Shaping a minibinder for a peptidase M15A domain

The binder covers a broad surface of its target, a peptidase M15A C-terminal domain-containing protein from Oxalobacteraceae. That surface includes helices, strands and the loops between them, and mixes hydrophobic side chains with charged ones.

Target sequence: MNLTKNFTLQELTASNWAARHGVDNTPPAVVLPELQRTAELLQRIRNYLTACAGIDTPLTDISGFRSIPVNRGIGSSDGSDHVRGCAADFKALRMTPYQVCQALLPKLDEFGIGQIINELTWVHVSTKMVAKPINRIITIDRHGTRAGILQVRP

Starting binder, 92 residues: QQQQRRRRLLGGGLGEDELDELVLKELYKELTPAERKEVEAVQKAKKAVEGSNDQVEQFRVYREMDRLWDKYPKKANVAEEKAAKKAAKKSQ

Folding the sequences together gives this model.
């Protein structure tokens, strides 16, 4: 099912962990409107990065919706926005997570990004809006959490 | 294996939930006693669904948490700023 031009429901609900463990990752109906919004966000991001780069820039390694058993299975807390269908982790072809996050900083409000994280080797975005004018802008690496979009420490 | 375990432990959900807890703590300090009863009710409902496998009920309760930000926007902004500063210090 195509949610947008480049993003499908199957892609936003795909989980290697769920497949390996025989666990269901089907979103309940109440989550579907949030997944539609998340797909629309990813589409805006993909179009924008393509425009900035001047070359087709697909998003890869997408992790969207997580059911409760999948989310617990990968070691994430019940508070994860992935459980509510409001978040996606992704990479962008030929760009580092740092470069993607930096490119998105002037677009957070326009795109509806409430939280952006430079997180290890991927970007995490969430459509859950925090009170304006404050968006959550953080970096997470193996040494902890820091405010801002910073280079991850080895 | 070890890399996958580190990824799960450092996932956005872990950091997100801890930051949300800090924000609620700071918001609580900004509220009047009457307003605090609403935050307490949401915190109680959140604890009641933690560990539950009921995805629909968890969705409903976490959406109620998000609505607190909409009800007290100026106080929520103060709480977000204070929580972000505390989270940054914890990472030092």
């Amino acid at each position: 099912m195509n949610l947008t031009k480049n993003f499908t429901l199957q892609e936003l609900t795909a989980s290697n962990w769920a497949a390996r463990h025989g666990v269901d990752n089907t979103p309940p109906a109440v989550v579907l409107p949030e997944l539609q919004r998340t797909a629309e966000l990813l589409q805006r991001i993909r179009n924008y990065l393509t425009a900035c780069a001047g070359i087709d820039t697909p998003l890869t390694d997408i992790s969207g919706f997580r059911s409760i058993p999948v989310n617990r299975g990968i070691g994430s807390s019940d508070g994860s926005d992935h459980v509510r269908g409001c978040a996606a982790d992704f990479k962008a072809l030929r760009m580092t997570p740092y470069q993607v996050c930096q490119a998105l900083l002037p677009k957070l409000d326009e795109f509806g990004i409430g939280q952006i994280i430079n997180e290890l080797t991927w970007v995490h975005v969430s459509t859950k809006m925090v009170a304006k004018p404050i968006n959550r802008i953080i970096t997470i690496d193996r040494h902890g959490t820091r405010a801002g979009i910073l280079q991850v420490r080895p | 294996q070890q890399q996958q375990r580190r990824r799960r432990l450092l996932g956005g959900g872990l950091g997100e939930d801890e930051l949300d807890e800090l924000v609620l703590k700071e918001l609580y300090k900004e509220l009047t006693p009457a307003e605090r009863k609403e935050v307490e009710a949401v915190q109680k409902a959140k604890k009641a669904v933690e560990g539950s496998n009921d995805q629909v009920e968890q969705f409903r309760v976490y959406r109620e948490m998000d609505r607190l930000w909409d009800k007290y926007p100026k106080k929520a902004n103060v709480a977000e700023e204070k929580a972000a500063k505390k989270a940054a210090k914890k990472s030092q």

Every structure and outcome here reflects how a prediction sees the interface, and none is a laboratory measurement. At the outset, the binder meets the target through helices 1, 3 and 4 and the loop before helix 3. Each step makes replacements in the best binder so far, called the parent. Residues belong to the binder unless marked as the target's.

What does A84L do in helix 4? It ranks higher and becomes the parent. Alanine has no steady partner, and the longer leucine only grazes target I138. However, the binder shifts, bringing Q3, Q4 and S91 against target W122, I74 and G144, respectively. The benefit may come from this repositioning more than from leucine's own contact.

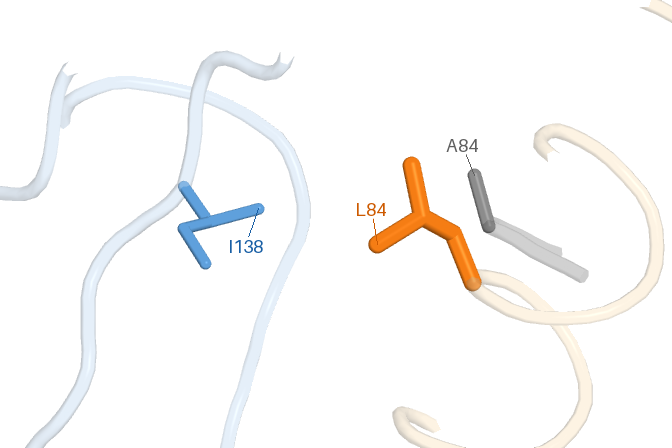
A84L beside target I138, with the old side chain gray, the new one orange and the target blue. The close-ups each come from a single predicted structure, whose polar contacts are dashed; the discussion ignores those that don't recur across predictions.

How do R8S and D54F in loops fare with P73V in helix 4? Predicted binding is far weaker, so the parent stays. Light contacts with target G75, I68 and P133 disappear. Elsewhere, new hydrogen bonds form, but E16 loses its bond to target H124. These modest changes do not readily explain so large a drop.

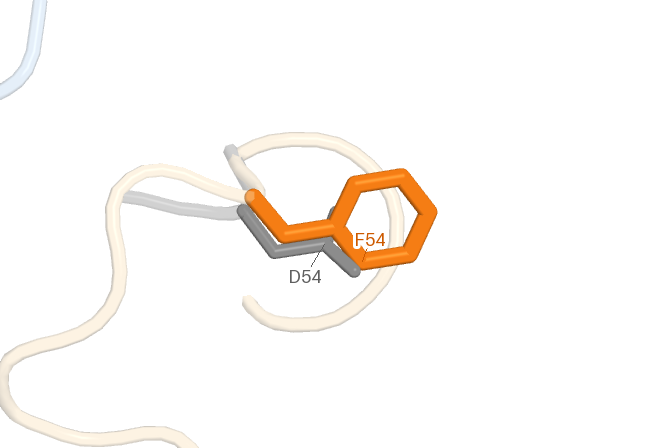
D54F, with no target residue near enough to draw.

What follows from F59L in helix 3? It is predicted to impair binding and is dropped. Phenylalanine spreads across target V30, V31, E34 and R84, whereas leucine reaches only V30 and R84 of that patch. Both are hydrophobic, so the breadth of the aromatic ring probably matters.

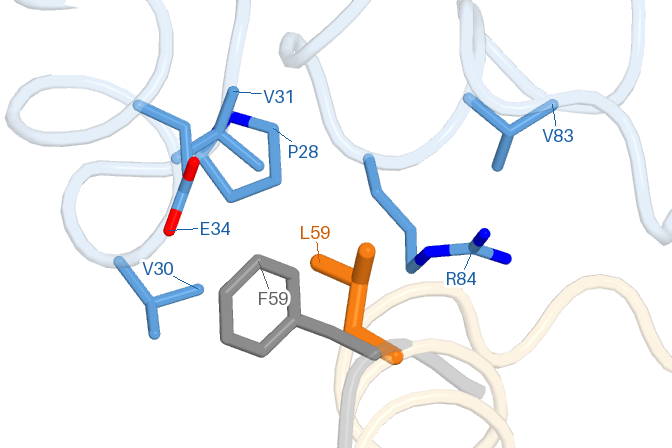
F59L among target V30, V31, E34 and R84.

Does the loop replacement G13S make a difference? The ranking hardly moves, and glycine stays. It brushes target G144 and T145, while serine finds no lasting partner for its hydroxyl group.

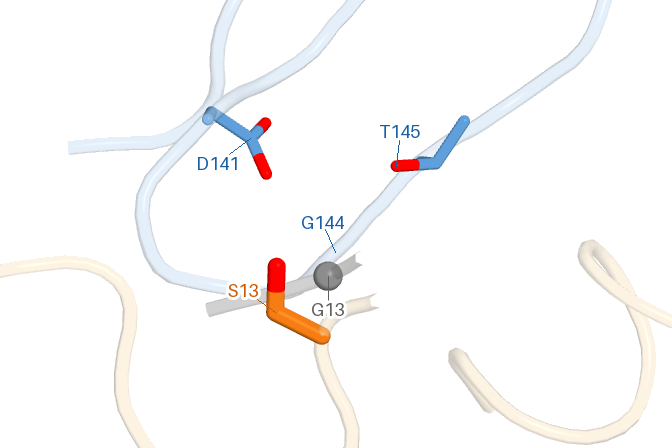
G13S near target D141, G144 and T145.

What happens with E80M in helix 4? The variant ranks lower and is set aside. Glutamate rests against target I134 and forms a salt bridge with target R136, while neutral methionine lies against target K132. The binder also shifts, and L14 and E16 lose hydrogen bonds. This wider disturbance may matter more than the bridge itself.

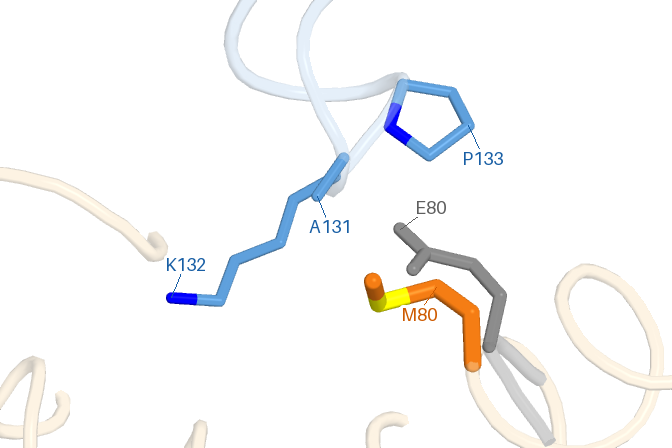
E80M near target A131, K132 and P133, with the old binder laid onto the new pose.

And if E80S comes with the loop replacements Q3K and G51T? Predicted binding is about the same, and none is kept. K3 stays against target W122 but lacks glutamine's hydrogen bond to target T121, and T51, like glycine, skims target R72. S80 gives up both the packing and the salt bridge, so that bridge seems dispensable unless the other changes compensate.

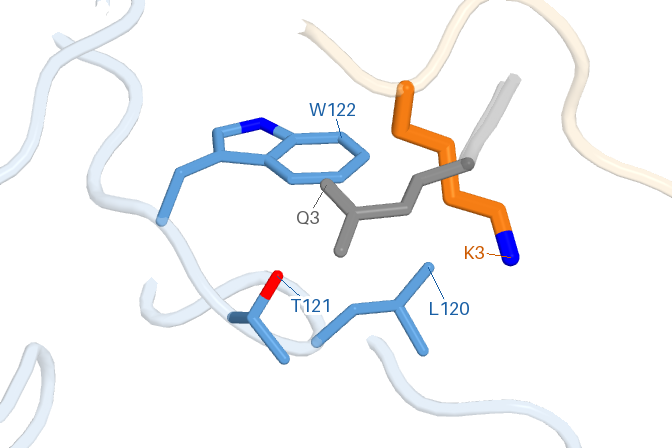
Q3K beside target L120, T121 and W122.

How does E16L in helix 1 compare? It is predicted to improve binding and is carried forward. Glutamate makes hydrogen bonds to target Q115 and H124, but sits near the like charge of target D81. Leucine instead nestles against target I117, while L10 and L14 gain backbone hydrogen bonds with target R142 and T145. Relief of repulsion and added hydrophobic contact plausibly outweigh the lost bonds.

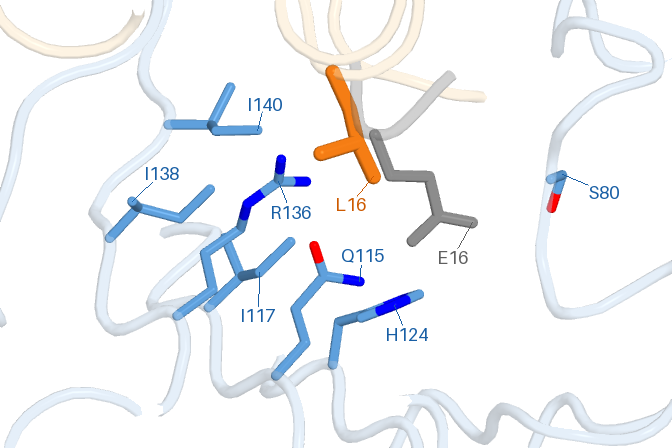
E16L among target Q115, I117 and H124.

What comes of R6H and L10E in the N-terminal loop, with Q55K in helix 3? The combination ranks lower and is discarded. H6 loses faint contacts, while E10 keeps the backbone bond to target R142 and adds a salt bridge. Q55 fits against target P28, F65, S67 and I68 and bonds to the backbone of target V83, but lysine retains only the proline contact. That loss is a likely cause, though it is not tested alone.

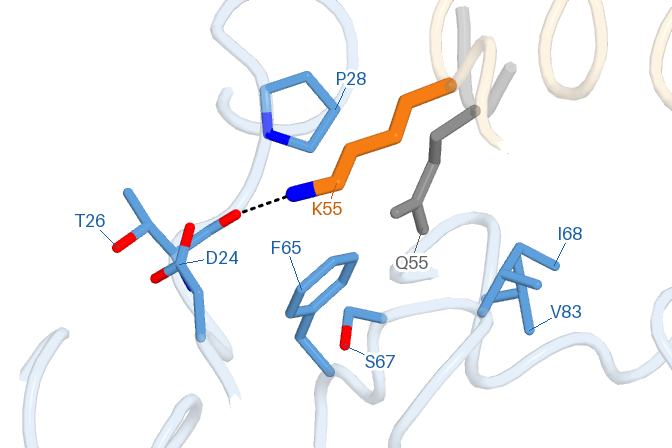
Q55K with target P28, F65, S67, I68 and V83.

Does D70Q in helix 3 change the prediction? Very little, so aspartate remains. Its salt bridge with target K132 gives way to a glancing contact with target M129, suggesting that this charge pair contributes little overall.

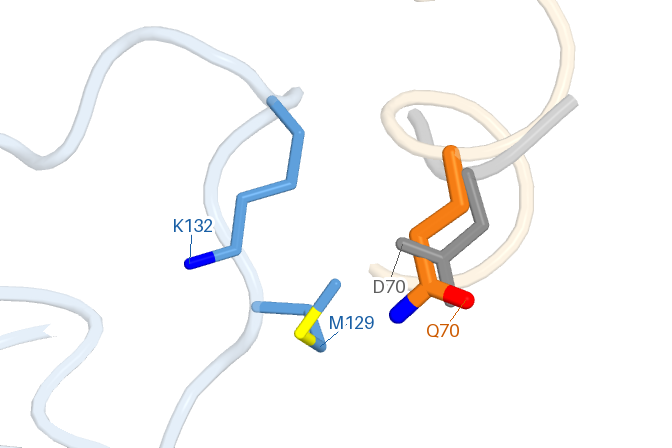
D70Q near target M129 and K132.

What about R63A in helix 3, with N77Q and K86I in helix 4? Predicted binding is stronger, and all three enter the parent. A63 loses the salt bridge to target E34. Q77 keeps target I134 but loses target A131 and a hydrogen bond to the backbone of target K132. Position 86 has no steady contact either way. Although D70 gains packing against target K132, the contacts do not explain the improvement.

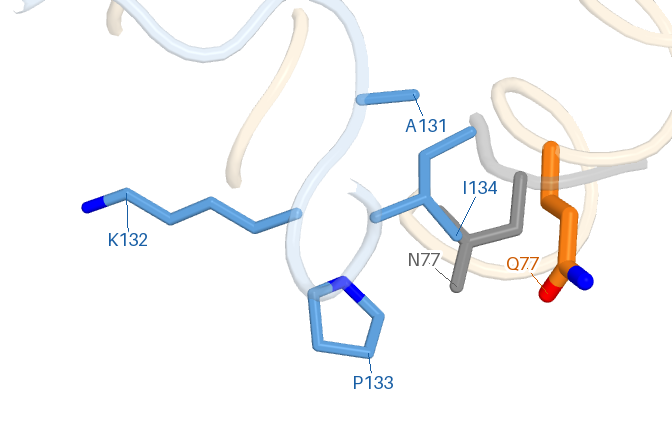
N77Q beside target A131, K132, P133 and I134.

Where do D20Q, W69I and A88L, in helices 1, 3 and 4, leave the design? It ranks far lower, and the parent stands. In the parent, D20 pairs with target R136, W69 leans on target V130, and A88 lightly meets target T145 and R146. The variant cannot be placed reliably, so its contacts are unknown. Lost charge, lost aromatic surface or crowding could each contribute.

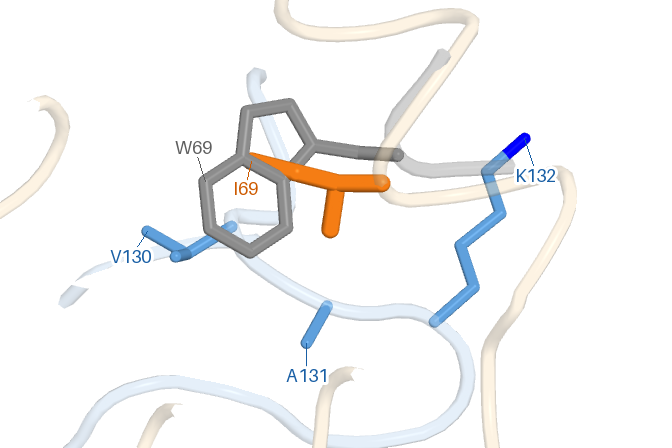
W69I near target V130, A131 and K132, with the variant laid onto the earlier design's pose.

How does the N-terminal loop respond to R6I, R7K and L9I? Predicted binding is essentially unchanged, and the parent is retained. I6 trades a backbone bond with target I74 for packing, and I9 adds target G144. K7 lies against target W122, abandoning arginine's network, including a salt bridge with target E119. The loop appears to have several comparable ways to settle.

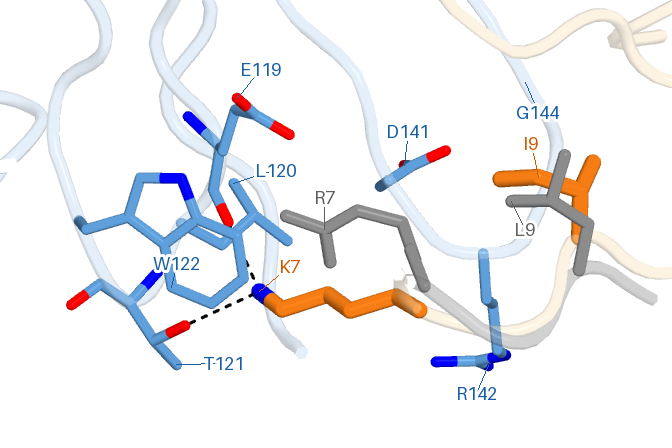
R7K and L9I with target E119, W122, R142 and G144.

What is the effect of E50D in a loop, Q58T in helix 3 and E81K in helix 4? The trio ranks higher and forms the new parent. T58 keeps target I68 but loses the hydrogen bond to target D78, D50 sits near that same negative charge, and K81 just reaches target I134. None of this looks favorable locally. The gain may lie elsewhere, as target R84 acquires a hydrogen bond from the backbone of Y62 and a salt bridge with D66.

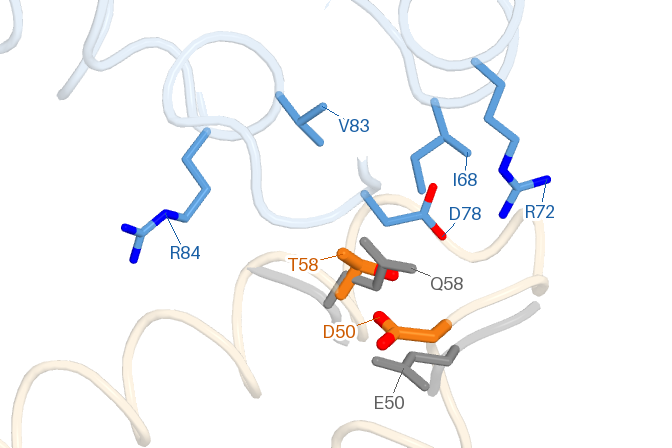
Q58T and E50D with target I68, R72, D78 and R84.

Do the loop replacements R5G, R7A and L14V matter? The variant ranks about level and is not adopted. Position 5 still brushes target I74 and W122, A7 still meets target L120, and V14 preserves the hydrogen bonds to target T145. Those bonds use the binder's backbone, which may explain why a different side chain is tolerated.

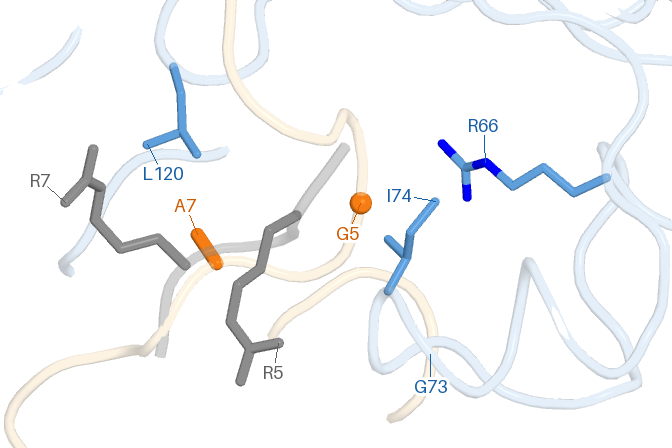
R7A and R5G near target R66, G73, I74 and L120.

What if D20E and Q55K accompany A63R, which restores the original arginine? Together they are predicted to impair binding severely, and none is kept. No dependable placement emerges. D20's bridge to target R136 and Q55's hydrogen bonds to the target backbone are both at stake, while A63 has only a faint contact to lose. Glutamate preserves charge but changes reach, and the blame cannot be assigned to one replacement.

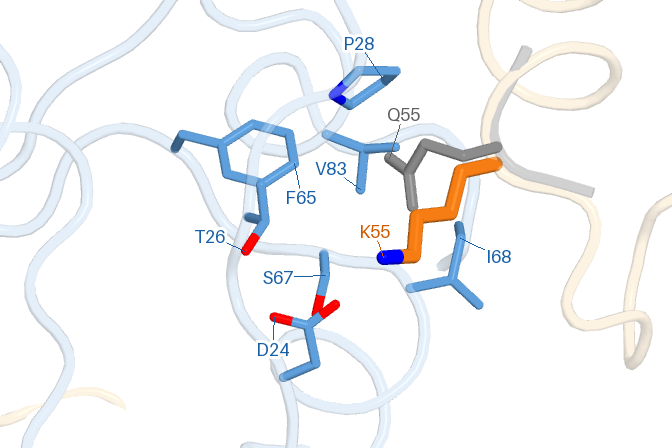
Q55K among target P28, S67, I68 and V83.

How does G13P in the loop combine with F59L and D66E in helix 3? Predicted binding is weaker, so the parent holds. E66 adds a salt bridge to target K128 and P13 meets target H143, but L9 and L10 let go of target R142. L59 loses target V30, V31 and E34, and probably contributes, since F59L also ranks lower alone.

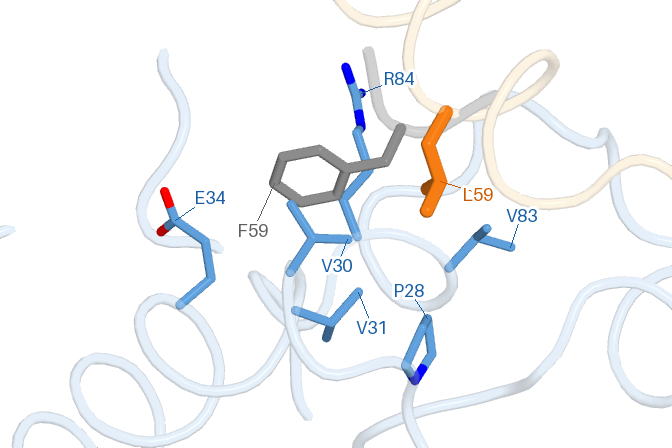
F59L with target V30, V31, E34, V83 and R84.

What do Q4V and R5V in the loop bring with Q77W in helix 4? The ranking is much the same, and they are left out. V4 still grazes target I74, and V5 rests more fully on it. W77 keeps target I134 but loses target A131 and the hydrogen bond to target K132. The added hydrophobic surface seems to offer no net benefit.

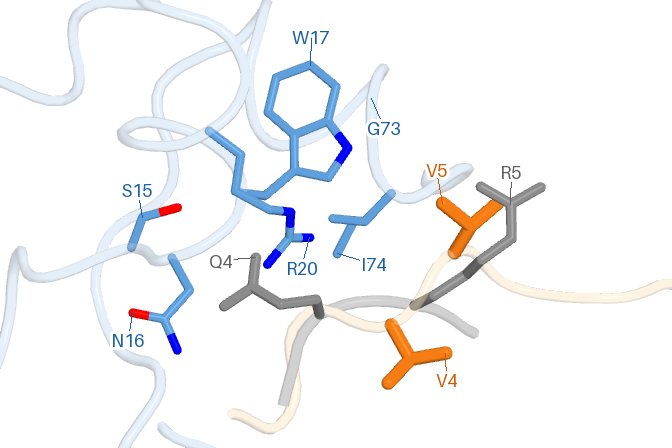
Q4V and R5V near target N16, W17, G73 and I74.

The best design carries E16L, E50D, Q58T, R63A, N77Q, E81K, A84L and K86I. It ranks far higher than the start, and its interface is predicted with confidence.

Final binder: QQQQRRRRLLGGGLGLDELDELVLKELYKELTPAERKEVEAVQKAKKAVDGSNDQVETFRVYAEMDRLWDKYPKKAQVAEKKALKIAAKKSQ

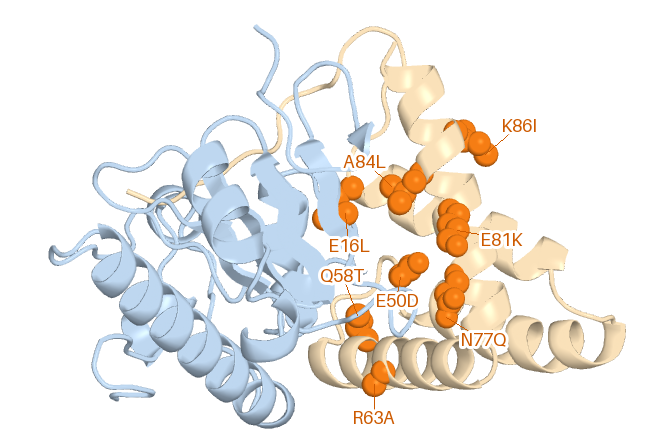
The final complex, with the target pale blue, the binder pale orange and side chains that differ from the start as orange spheres.

For this target, the predictions favor leucine over glutamate at binder position 16, beside target I117, a broad aromatic side chain at 59 across target V30 and V31, and leucine over alanine at 84. Each preference rests on a single replacement. Less directly, they favor keeping aspartate at 20 facing target R136, glutamine at 55 bonding to the target backbone, and tryptophan at 69 against target V130. The other retained replacements are supported only as groups, one of which brings new bonds from Y62 and D66 to target R84.

The N-terminal loop accepts varied side chains, and in the best model it holds target R142 and T145 through the backbone at positions 10 and 14. The predictions argue against leucine at 59, methionine at 80, the R8S, D54F and P73V set, and combinations that alter D20 or put lysine at 55. Salt bridges alone are a poor guide, since those at 63, 70 and 80 each vanish in a variant that ranks at least as high as its parent.